The target was the bacterial UPF0102 protein DRQ33_04895, or possibly one domain of it: MSIDKKRPGRQGENMAVKYLTERGYKISHRNWYCRWGELDIIAISPDDVLVFVEVKSGRSKKFGEPVEWITHTKREHLLESARQFILENQIDDVPLRFDVITIDLASGKIKHFINAFGAD

The starting design was a 63-residue minibinder: SLEERIASFKEKYAEERAYLRELEAEYRANPGSEEIRQDMIDTANNLLNLAMIIEELERELRQ

Backbone model:
């Protein structure tokens, strides 16, 4: 049993990575930090979309609606962080989106909300 | 606020540092584990990045 069980946030993130890779996503970065905050998972979808994935995990079944998970300020910070990532990695004109993955750590149930908030 | 963001990054730094210490202990018990070794490298890189961000923001706060 890995050290992940001592860090519930990492356990959820590891499960999200496995979920995405099983569905053909390529993981580019994890826990990418910049001055506005952290991008949990940065991946390339099977359709070549740059995807910024926020992971929400816990031992409660209550996650609410996607809009309830991302405050206005958090959304602004995620957008600025994504822009910074794009600039630093010299990424040119690729389609992008923001997804949310929720993980109930008690049941192991995973939900993937594609395009959970707009950048389109 | 800038102060709140600095505090948040310092909390993350402390968490990553504690995690690295746990990984180091586990690696001593499993010195051949490539999985633990890679985790240690990634965590150390995260600490460097966080330290640079904190320094930059603290410099801004002093202005």
């Amino acid at each position: 049993m890995s050290i992940d069980k001592k860090r519930p946030g990492r356990q959820g993130e590891n499960m999200a990575v496995k979920y995405l890779t099983e569905r053909g996503y390529k993981i580019s970065h994890r826990n990418w930090y910049c001055r506005w905050g952290e991008l949990d998972i940065i991946a390339i979808s099977p359709d070549d979309v740059l995807v910024f994935v926020e992971v929400k995990s816990g031992r409660s079944k209550k996650f609410g609606e996607p809009v309830e998970w991302i405050t206005h300020t958090k959304r602004e910070h995620l957008l600025e962080s994504a822009r910074q990532f794009i600039l630093e990695n010299q990424i040119d004109d690729v389609p992008l989106r923001f997804d949310v993955i929720t993980i109930d750590l008690a049941s192991g149930k995973i939900k993937h909300f594609i395009n959970a908030f707009g950048a389109d | 606020s800038l102060e709140e963001r600095i505090a948040s990054f310092k909390e993350k730094y402390a968490e990553e540092r504690a995690y690295l210490r746990e990984l180091e202990a586990e690696y001593r018990a499993n010195p051949g584990s490539e999985e633990i070794r890679q985790d240690m490298i990634d965590t150390a890189n995260n600490l460097l990045n966080l330290a640079m961000i904190i320094e930059e923001l603290e410099r801004e706060l002093r202005q």

The site centred on a target loop comprising Asn31, Trp32, Tyr33, Cys34, Arg35, Trp36, Gly37 and Glu38. It also included Arg30 in a strand, Arg7 in another loop, and the helical residues Ile3, Lys6, Arg10, His77 and Glu88.

All structures and changes in binding described here were computed, and none was measured in the laboratory. Each variant was made from the running best, initially the starting design, which the prediction could not place reliably on the target.

## Variant 1: Glu15Asp/Glu22Ser

Binder Glu15 and Glu22, both in helix 1, had no assignable contacts. Set against the running best, the Glu15Asp/Glu22Ser variant was predicted to bind about the same. Shortening both side chains and removing a negative charge left the binder's position unresolved, and the pair was not kept.

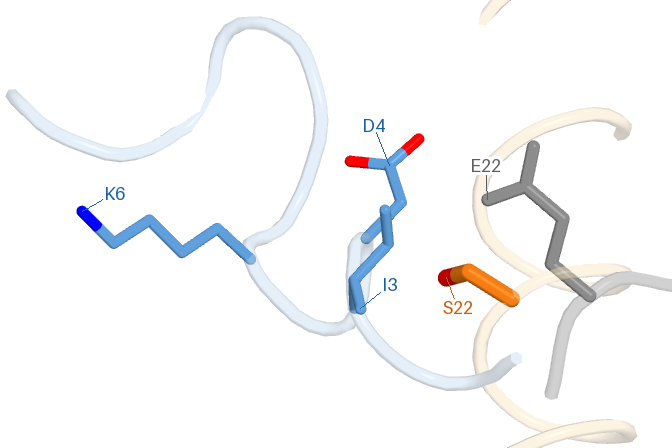
Glu22Ser with target Ile3, Asp4 and Lys6, showing the old side chain in gray, the new one in orange and target residues in blue. Each close-up shows one of several predicted models, with close polar atoms joined by dashes; the description keeps to bonds found in a majority of the models.

## Variant 2: Phe9Trp/Glu26Gln

Binder Phe9 and Glu26 also lay in helix 1, with no known partners. The binder with Phe9Trp/Glu26Gln was predicted to underperform the running best. It too lacked a dependable pose, so no contact could explain the decline.

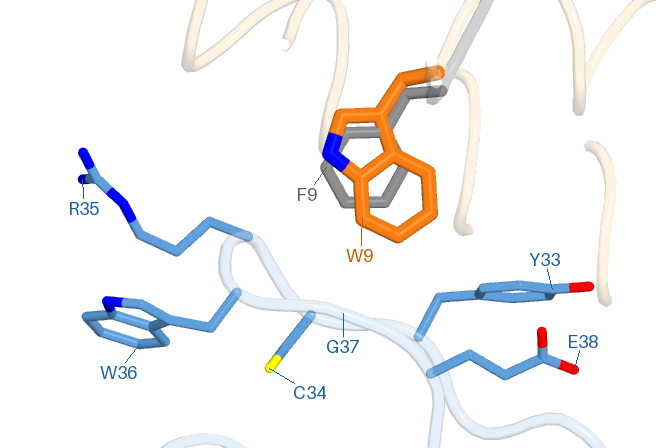
Phe9Trp with the target loop from Tyr33 to Glu38.

## Variant 3: Phe9Leu/Asn46Phe

These replacements removed an aromatic ring from helix 1 and added one to helix 2, at positions without established contacts. For predicted binding, Phe9Leu/Asn46Phe was harmful. The placement stayed uncertain, and either replacement could have been responsible.

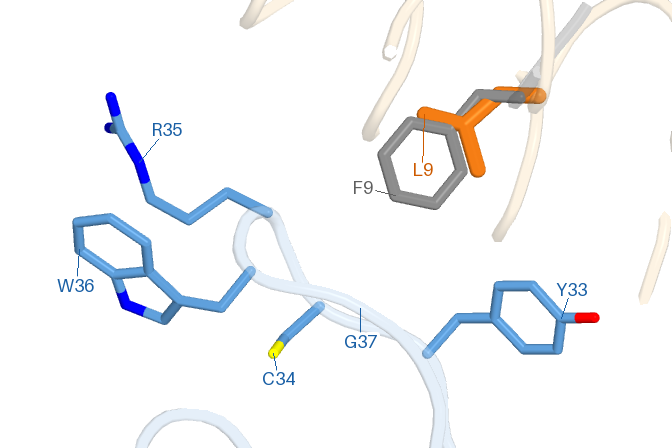
Phe9Leu with the target loop from Tyr33 to Gly37.

## Variant 4: Glu15Ile/Glu22Asp

The helix 1 glutamates at 15 and 22, still without defined partners, became a branched hydrophobic residue and a shorter acid. Predicted binding showed no clear movement with Glu15Ile/Glu22Asp. No reliable interface emerged, and the running best stood.

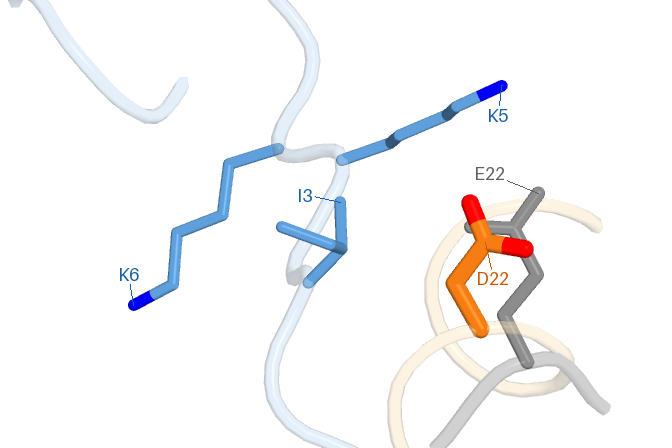
Glu22Asp with target Ile3, Lys5 and Lys6.

## Variant 5: Glu15Gln/Leu23Lys

This pair neutralized binder Glu15 and put a positive charge in place of Leu23, another helix 1 residue whose contacts were unknown. The Glu15Gln/Leu23Lys variant was expected to bind about as strongly as the running best, and was set aside. With neither design reliably docked, the tie said little about these positions.

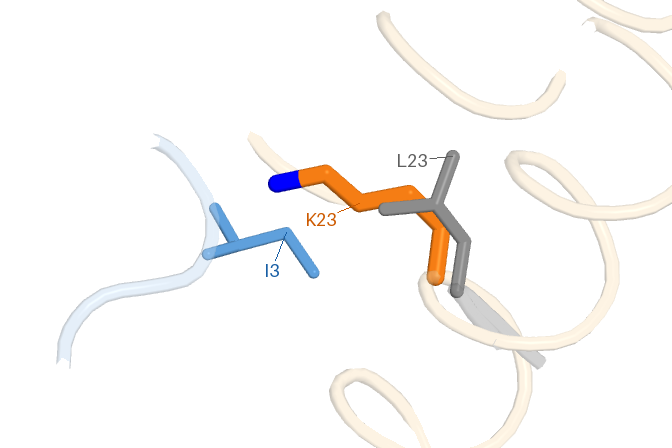
Leu23Lys with target Ile3.

## Variant 6: Asn46Arg/Leu48Lys

Binder Asn46 and Leu48, in helix 2, had no assignable contacts. Compared with the running best, the Asn46Arg/Leu48Lys variant was predicted to bind more tightly, and both replacements were carried forward.

A definite pose now appeared. Binder Arg46 lay against target Asn31 and Tyr33, despite the nearby positive charge of target Arg10, while Lys48 made no lasting contact. Packing by the long arginine side chain plausibly helped, although the replacements were not tested apart.

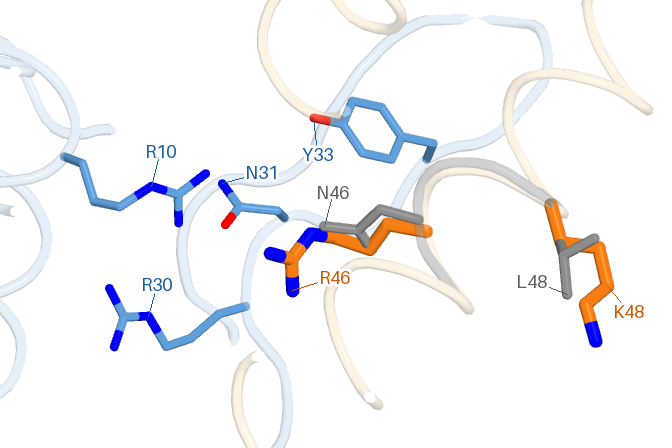
Asn46Arg/Leu48Lys with target Arg10, Arg30, Asn31 and Tyr33.

## Variant 7: Arg5Asn/Phe9Leu

In helix 1, binder Arg5 hydrogen-bonded to the backbone of target Arg35 but sat close to its like charge. Binder Phe9 rested on target Arg35 and Gly37. The binder with Arg5Asn/Phe9Leu was predicted to outbind the running best, and succeeded it.

Asn5 kept the hydrogen bond without the charge, and Leu9 still touched target Arg35. Binder Glu22 also took over from Glu26 in packing against target Ile3. Relief of repulsion was a likely contributor, though the leucine's share was unknown. Phe9Leu had been part of the decline in variant 3, with a different partner and background.

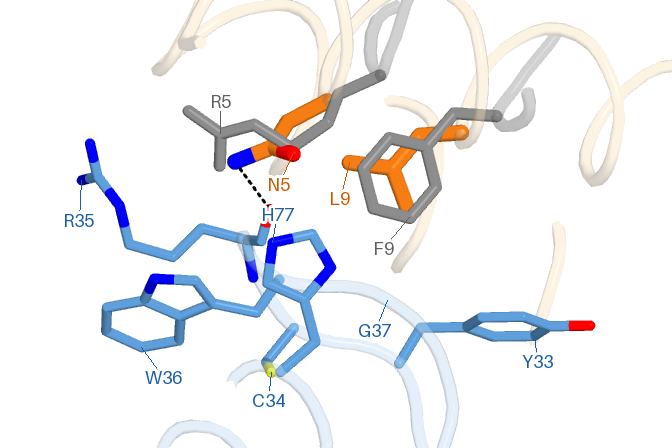
Arg5Asn/Phe9Leu with target Tyr33 to Gly37 and His77.

## Variant 8: Ile53Leu/Leu57Asp

In helix 2, binder Ile53 packed against target Tyr33 and Cys34, and Leu57 against target Arg35. For predicted binding, Ile53Leu/Leu57Asp was very harmful, and the defined pose disappeared. An aspartate might seem suited to an arginine, but it offers little surface for the hydrocarbon part of that side chain. The altered branching at 53 may also have mattered.

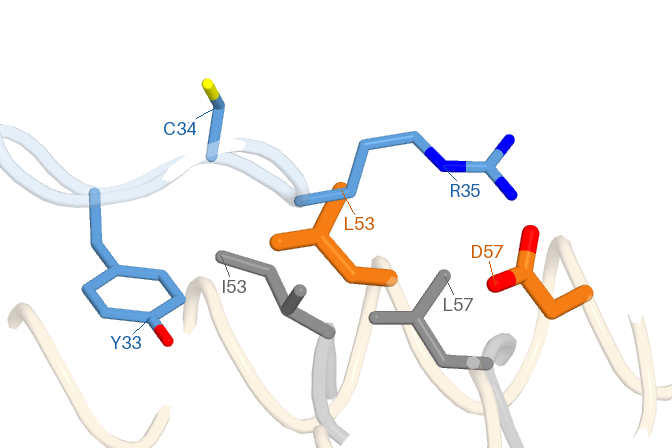
Ile53Leu/Leu57Asp with target Tyr33, Cys34 and Arg35.

## Variant 9: Glu16Asn/Ile53Tyr

Binder Glu16, in helix 1, formed a salt bridge with target Arg10 and a hydrogen bond with target Tyr33, the ring that Ile53 touched from helix 2. With Glu16Asn/Ile53Tyr, predicted binding moved sharply downward, and the binder could no longer be placed. Asparagine cannot form a salt bridge, and tyrosine may have crowded the target loop.

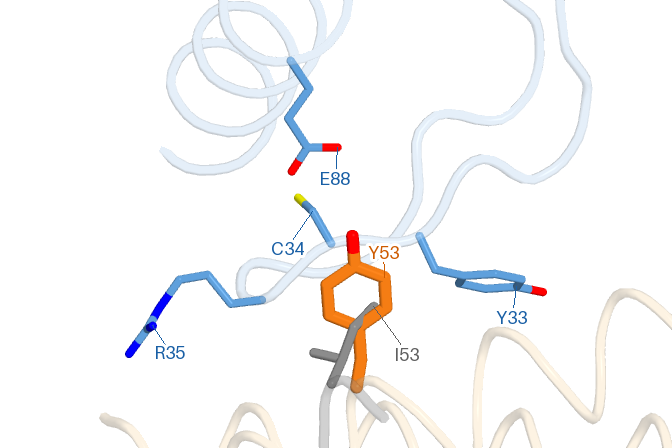
Ile53Tyr with target Tyr33, Cys34, Arg35 and Glu88.

## Variant 10: Asn49Ser/Glu60Pro

In helix 2, binder Asn49 only grazed target Tyr33, while Glu60 formed a salt bridge with target Arg35. The Asn49Ser/Glu60Pro variant was expected to bind far less strongly. Neither new residue held a contact with the target. Losing the salt bridge probably contributed, and proline, which lacks a backbone amide hydrogen, may have disturbed the end of the helix.

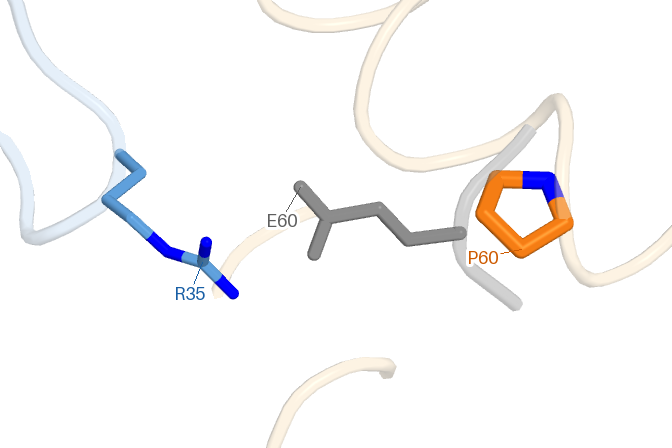
Glu60Pro with target Arg35.

## Variant 11: Asn5Asp/Leu57Ala

Both binder residues met target Arg35, Asn5 by hydrogen-bonding to its backbone and Leu57 by packing. Against the running best, the Asn5Asp/Leu57Ala variant was predicted to bind much more weakly. Its pose was unreliable. Aspartate lacks the hydrogen-bond donor of asparagine, and alanine removes most of leucine's surface, so either could have loosened the hold on this arginine.

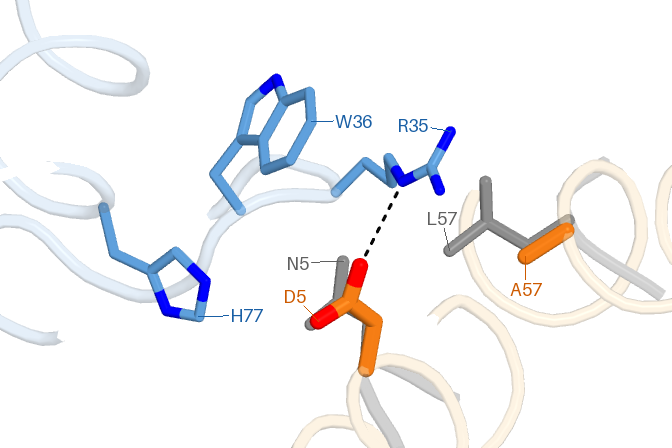
Asn5Asp/Leu57Ala with target Arg35, Trp36 and His77.

## Variant 12: Glu16Asp

This single replacement shortened the binder acid that engaged target Arg10 and Tyr33 by one methylene group. The binder with Glu16Asp was predicted to fall far short of the running best, and had no settled position. Since the charge was preserved, the result suggested that glutamate's reach was needed to meet these partners.

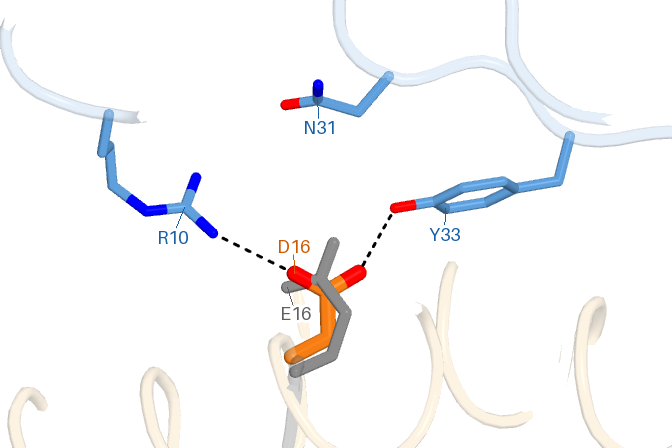
Glu16Asp with target Arg10, Asn31 and Tyr33.

## Variant 13: Glu16Leu

Here a nonpolar side chain of similar size replaced binder Glu16, the partner of target Arg10 and Tyr33. For predicted binding, Glu16Leu was severely harmful, again leaving no trustworthy pose. Leucine could supply neither the salt bridge nor the hydrogen bond. Together, the replacements at 16 implied a need for both length and an acidic tip.

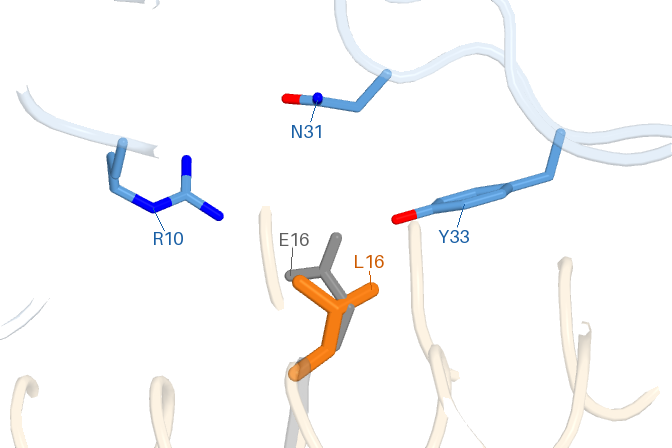
Glu16Leu, laid onto the earlier design's pose, with target Arg10, Asn31 and Tyr33.

## Variant 14: Glu22Tyr/Leu50Phe

Binder Glu22 touched target Ile3 and formed a salt bridge with target Arg7, while Leu50, in helix 2, lay against target Tyr33. Glu22Tyr/Leu50Phe sent predicted binding steeply downward, and the placement became uncertain. The lost charge pair, the bulk of the new rings, or both may have been the cause.

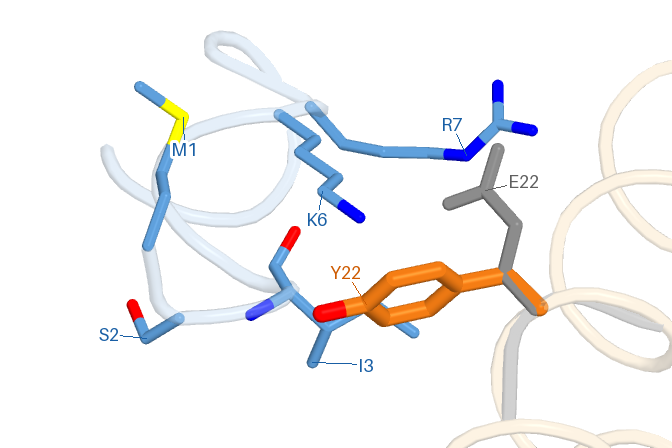
Glu22Tyr, laid onto the earlier design's pose, with target Met1, Ser2, Ile3, Lys6 and Arg7.

## Variant 15: Tyr19His/Leu57Ile

Binder Tyr19, in helix 1, packed against target Ile3 and Arg10, and Leu57 against target Arg35. The Tyr19His/Leu57Ile variant was expected to bind less strongly. Ile57 still met target Arg35 and His19 still met target Arg10, but both His19 and binder Glu22 were out of contact with target Ile3. The smaller ring may have left that hydrophobic residue uncovered, though an effect of Ile57 could not be excluded.

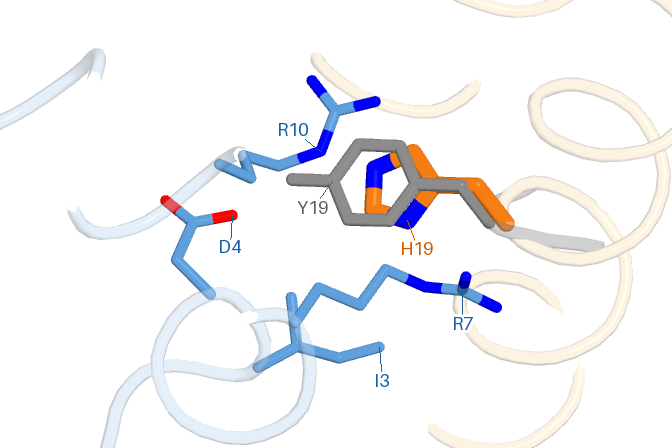
Tyr19His with target Ile3, Asp4, Arg7 and Arg10.

## Variant 16: Asn49Lys

Binder Asn49 made only glancing contact with target Tyr33. Relative to the running best, the Asn49Lys variant was predicted to bind more tightly, and it was carried forward. Lys49 hydrogen-bonded to the backbone of target Tyr33. The gain belonged to this replacement alone, probably because the longer side chain brought a donor within reach of the loop.

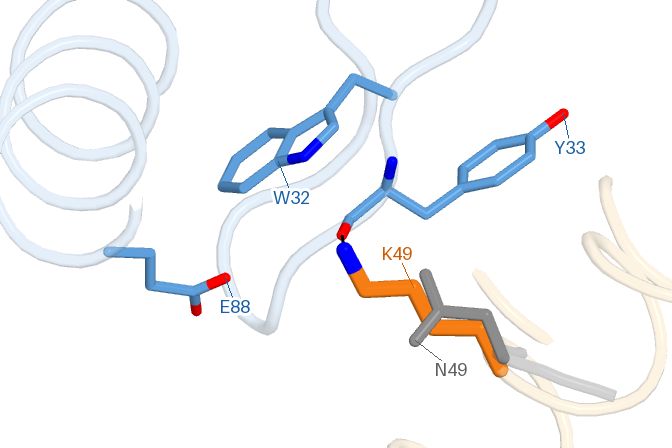
Asn49Lys with target Trp32, Tyr33 and Glu88.

## Variant 17: Arg46His/Lys49Arg

Binder Arg46 packed against target Asn31 and Tyr33 near the like charge of target Arg10, and Lys49 bonded to the target Tyr33 backbone. The binder with Arg46His/Lys49Arg was predicted to underperform the running best.

His46 kept the packing and added a hydrogen bond to the backbone of target Arg30. Arg49 kept its backbone bond, packed against target Trp32 and Tyr33, and formed a salt bridge with target Glu88. These apparently favorable contacts did not explain the decline.

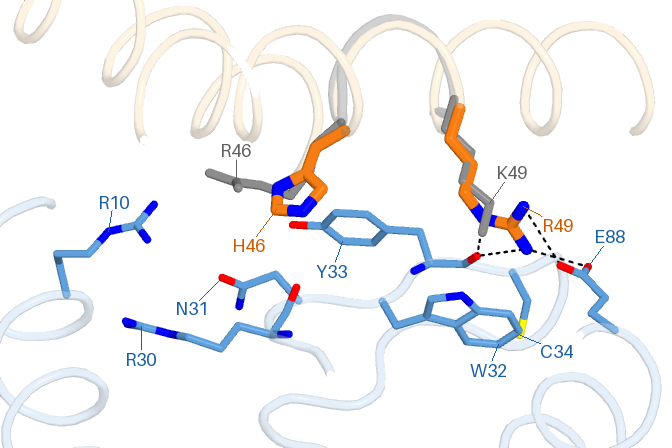
Arg46His/Lys49Arg with target Arg10, Arg30 to Cys34, and Glu88.

## Variant 18: Ala18Lys/Leu57Phe

Binder Ala18, in helix 1, brushed target Arg7, and Leu57 packed against target Arg35. For predicted binding, Ala18Lys/Leu57Phe was very harmful. Lys18 made no persistent contact, Phe57 still lay on target Arg35, and binder Lys49 gained packing against target Tyr33. The contacts offered no clear cause, although an added positive charge near target Arg7 or a poorly fitting ring was conceivable.

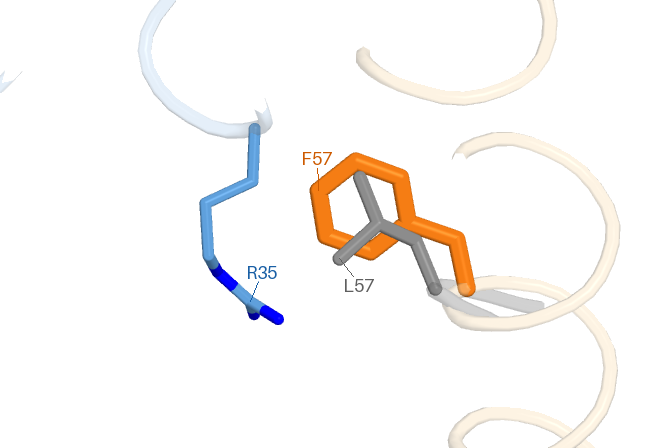
Leu57Phe with target Arg35.

## Variant 19: Ser8Phe/Glu15Asp

In helix 1, binder Ser8 had no regular partner, and Glu15 scarcely reached target Arg7. With Ser8Phe/Glu15Asp, predicted binding moved upward, and the variant became the running best. Phe8 lay against target Gly37 and Glu38, while Asp15 remained marginal. Glycine leaves the backbone exposed to a flat ring, so the new packing was the likelier explanation, though it was not isolated.

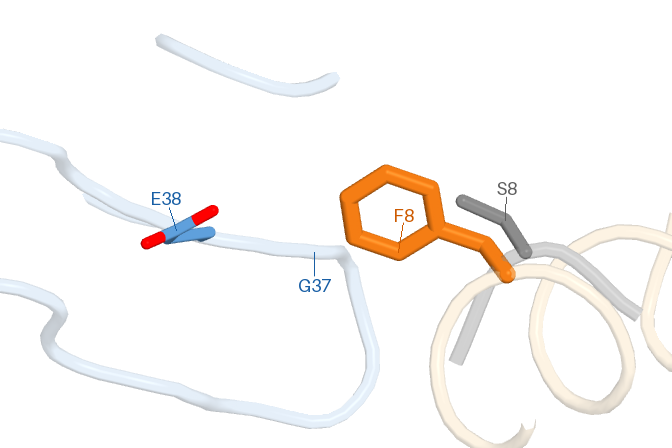
Ser8Phe with target Gly37 and Glu38.

## The design and its target

Variant 19 was the best overall: SLEENIAFLKEKYADERAYLRELEAEYRANPGSEEIRQDMIDTANRLKKLAMIIEELERELRQ

It carried Arg5Asn/Ser8Phe/Phe9Leu/Glu15Asp/Asn46Arg/Leu48Lys/Asn49Lys. Its modelled interface was confident, and it was predicted to bind far better than the starting design.

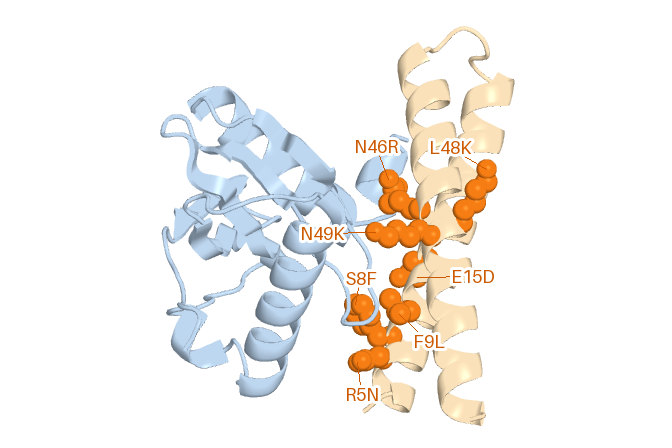
The whole final complex, with the target in pale blue, the binder in pale orange and side chains that differ from the start as orange spheres.

The predictions favored a binder that enclosed target Tyr33 with both helices. Binder Lys12, Glu16, Arg46, Leu50 and Ile53 packed around it, and Lys49 bonded to its backbone while also pairing with target Glu88 in the final model. The clearest preferences, from single replacements, were for a full-length acid at 16, bridging target Arg10 and Tyr33, and for lysine over asparagine at 49.

Around target Arg35, the predictions favored a neutral hydrogen-bonding residue at binder position 5, aliphatic packing from Ile53 and Leu57, and an acid at 60. Further along the loop, binder Phe8 and Leu9 covered target Gly37, and Lys12 paired with target Glu38. Near the target's N terminus, binder Tyr19, Glu22 and Leu23 covered Ile3, with the tyrosine also lying against Arg7 and Arg10 and the glutamate pairing with Arg7.

The predictions argued most firmly against shortening or neutralizing binder Glu16. Paired replacements also counseled against removing the acids at 22 and 60, shrinking Tyr19, putting aromatic rings at 50 or 53, or exchanging Leu57, although in those variants the blame could not be assigned to one residue.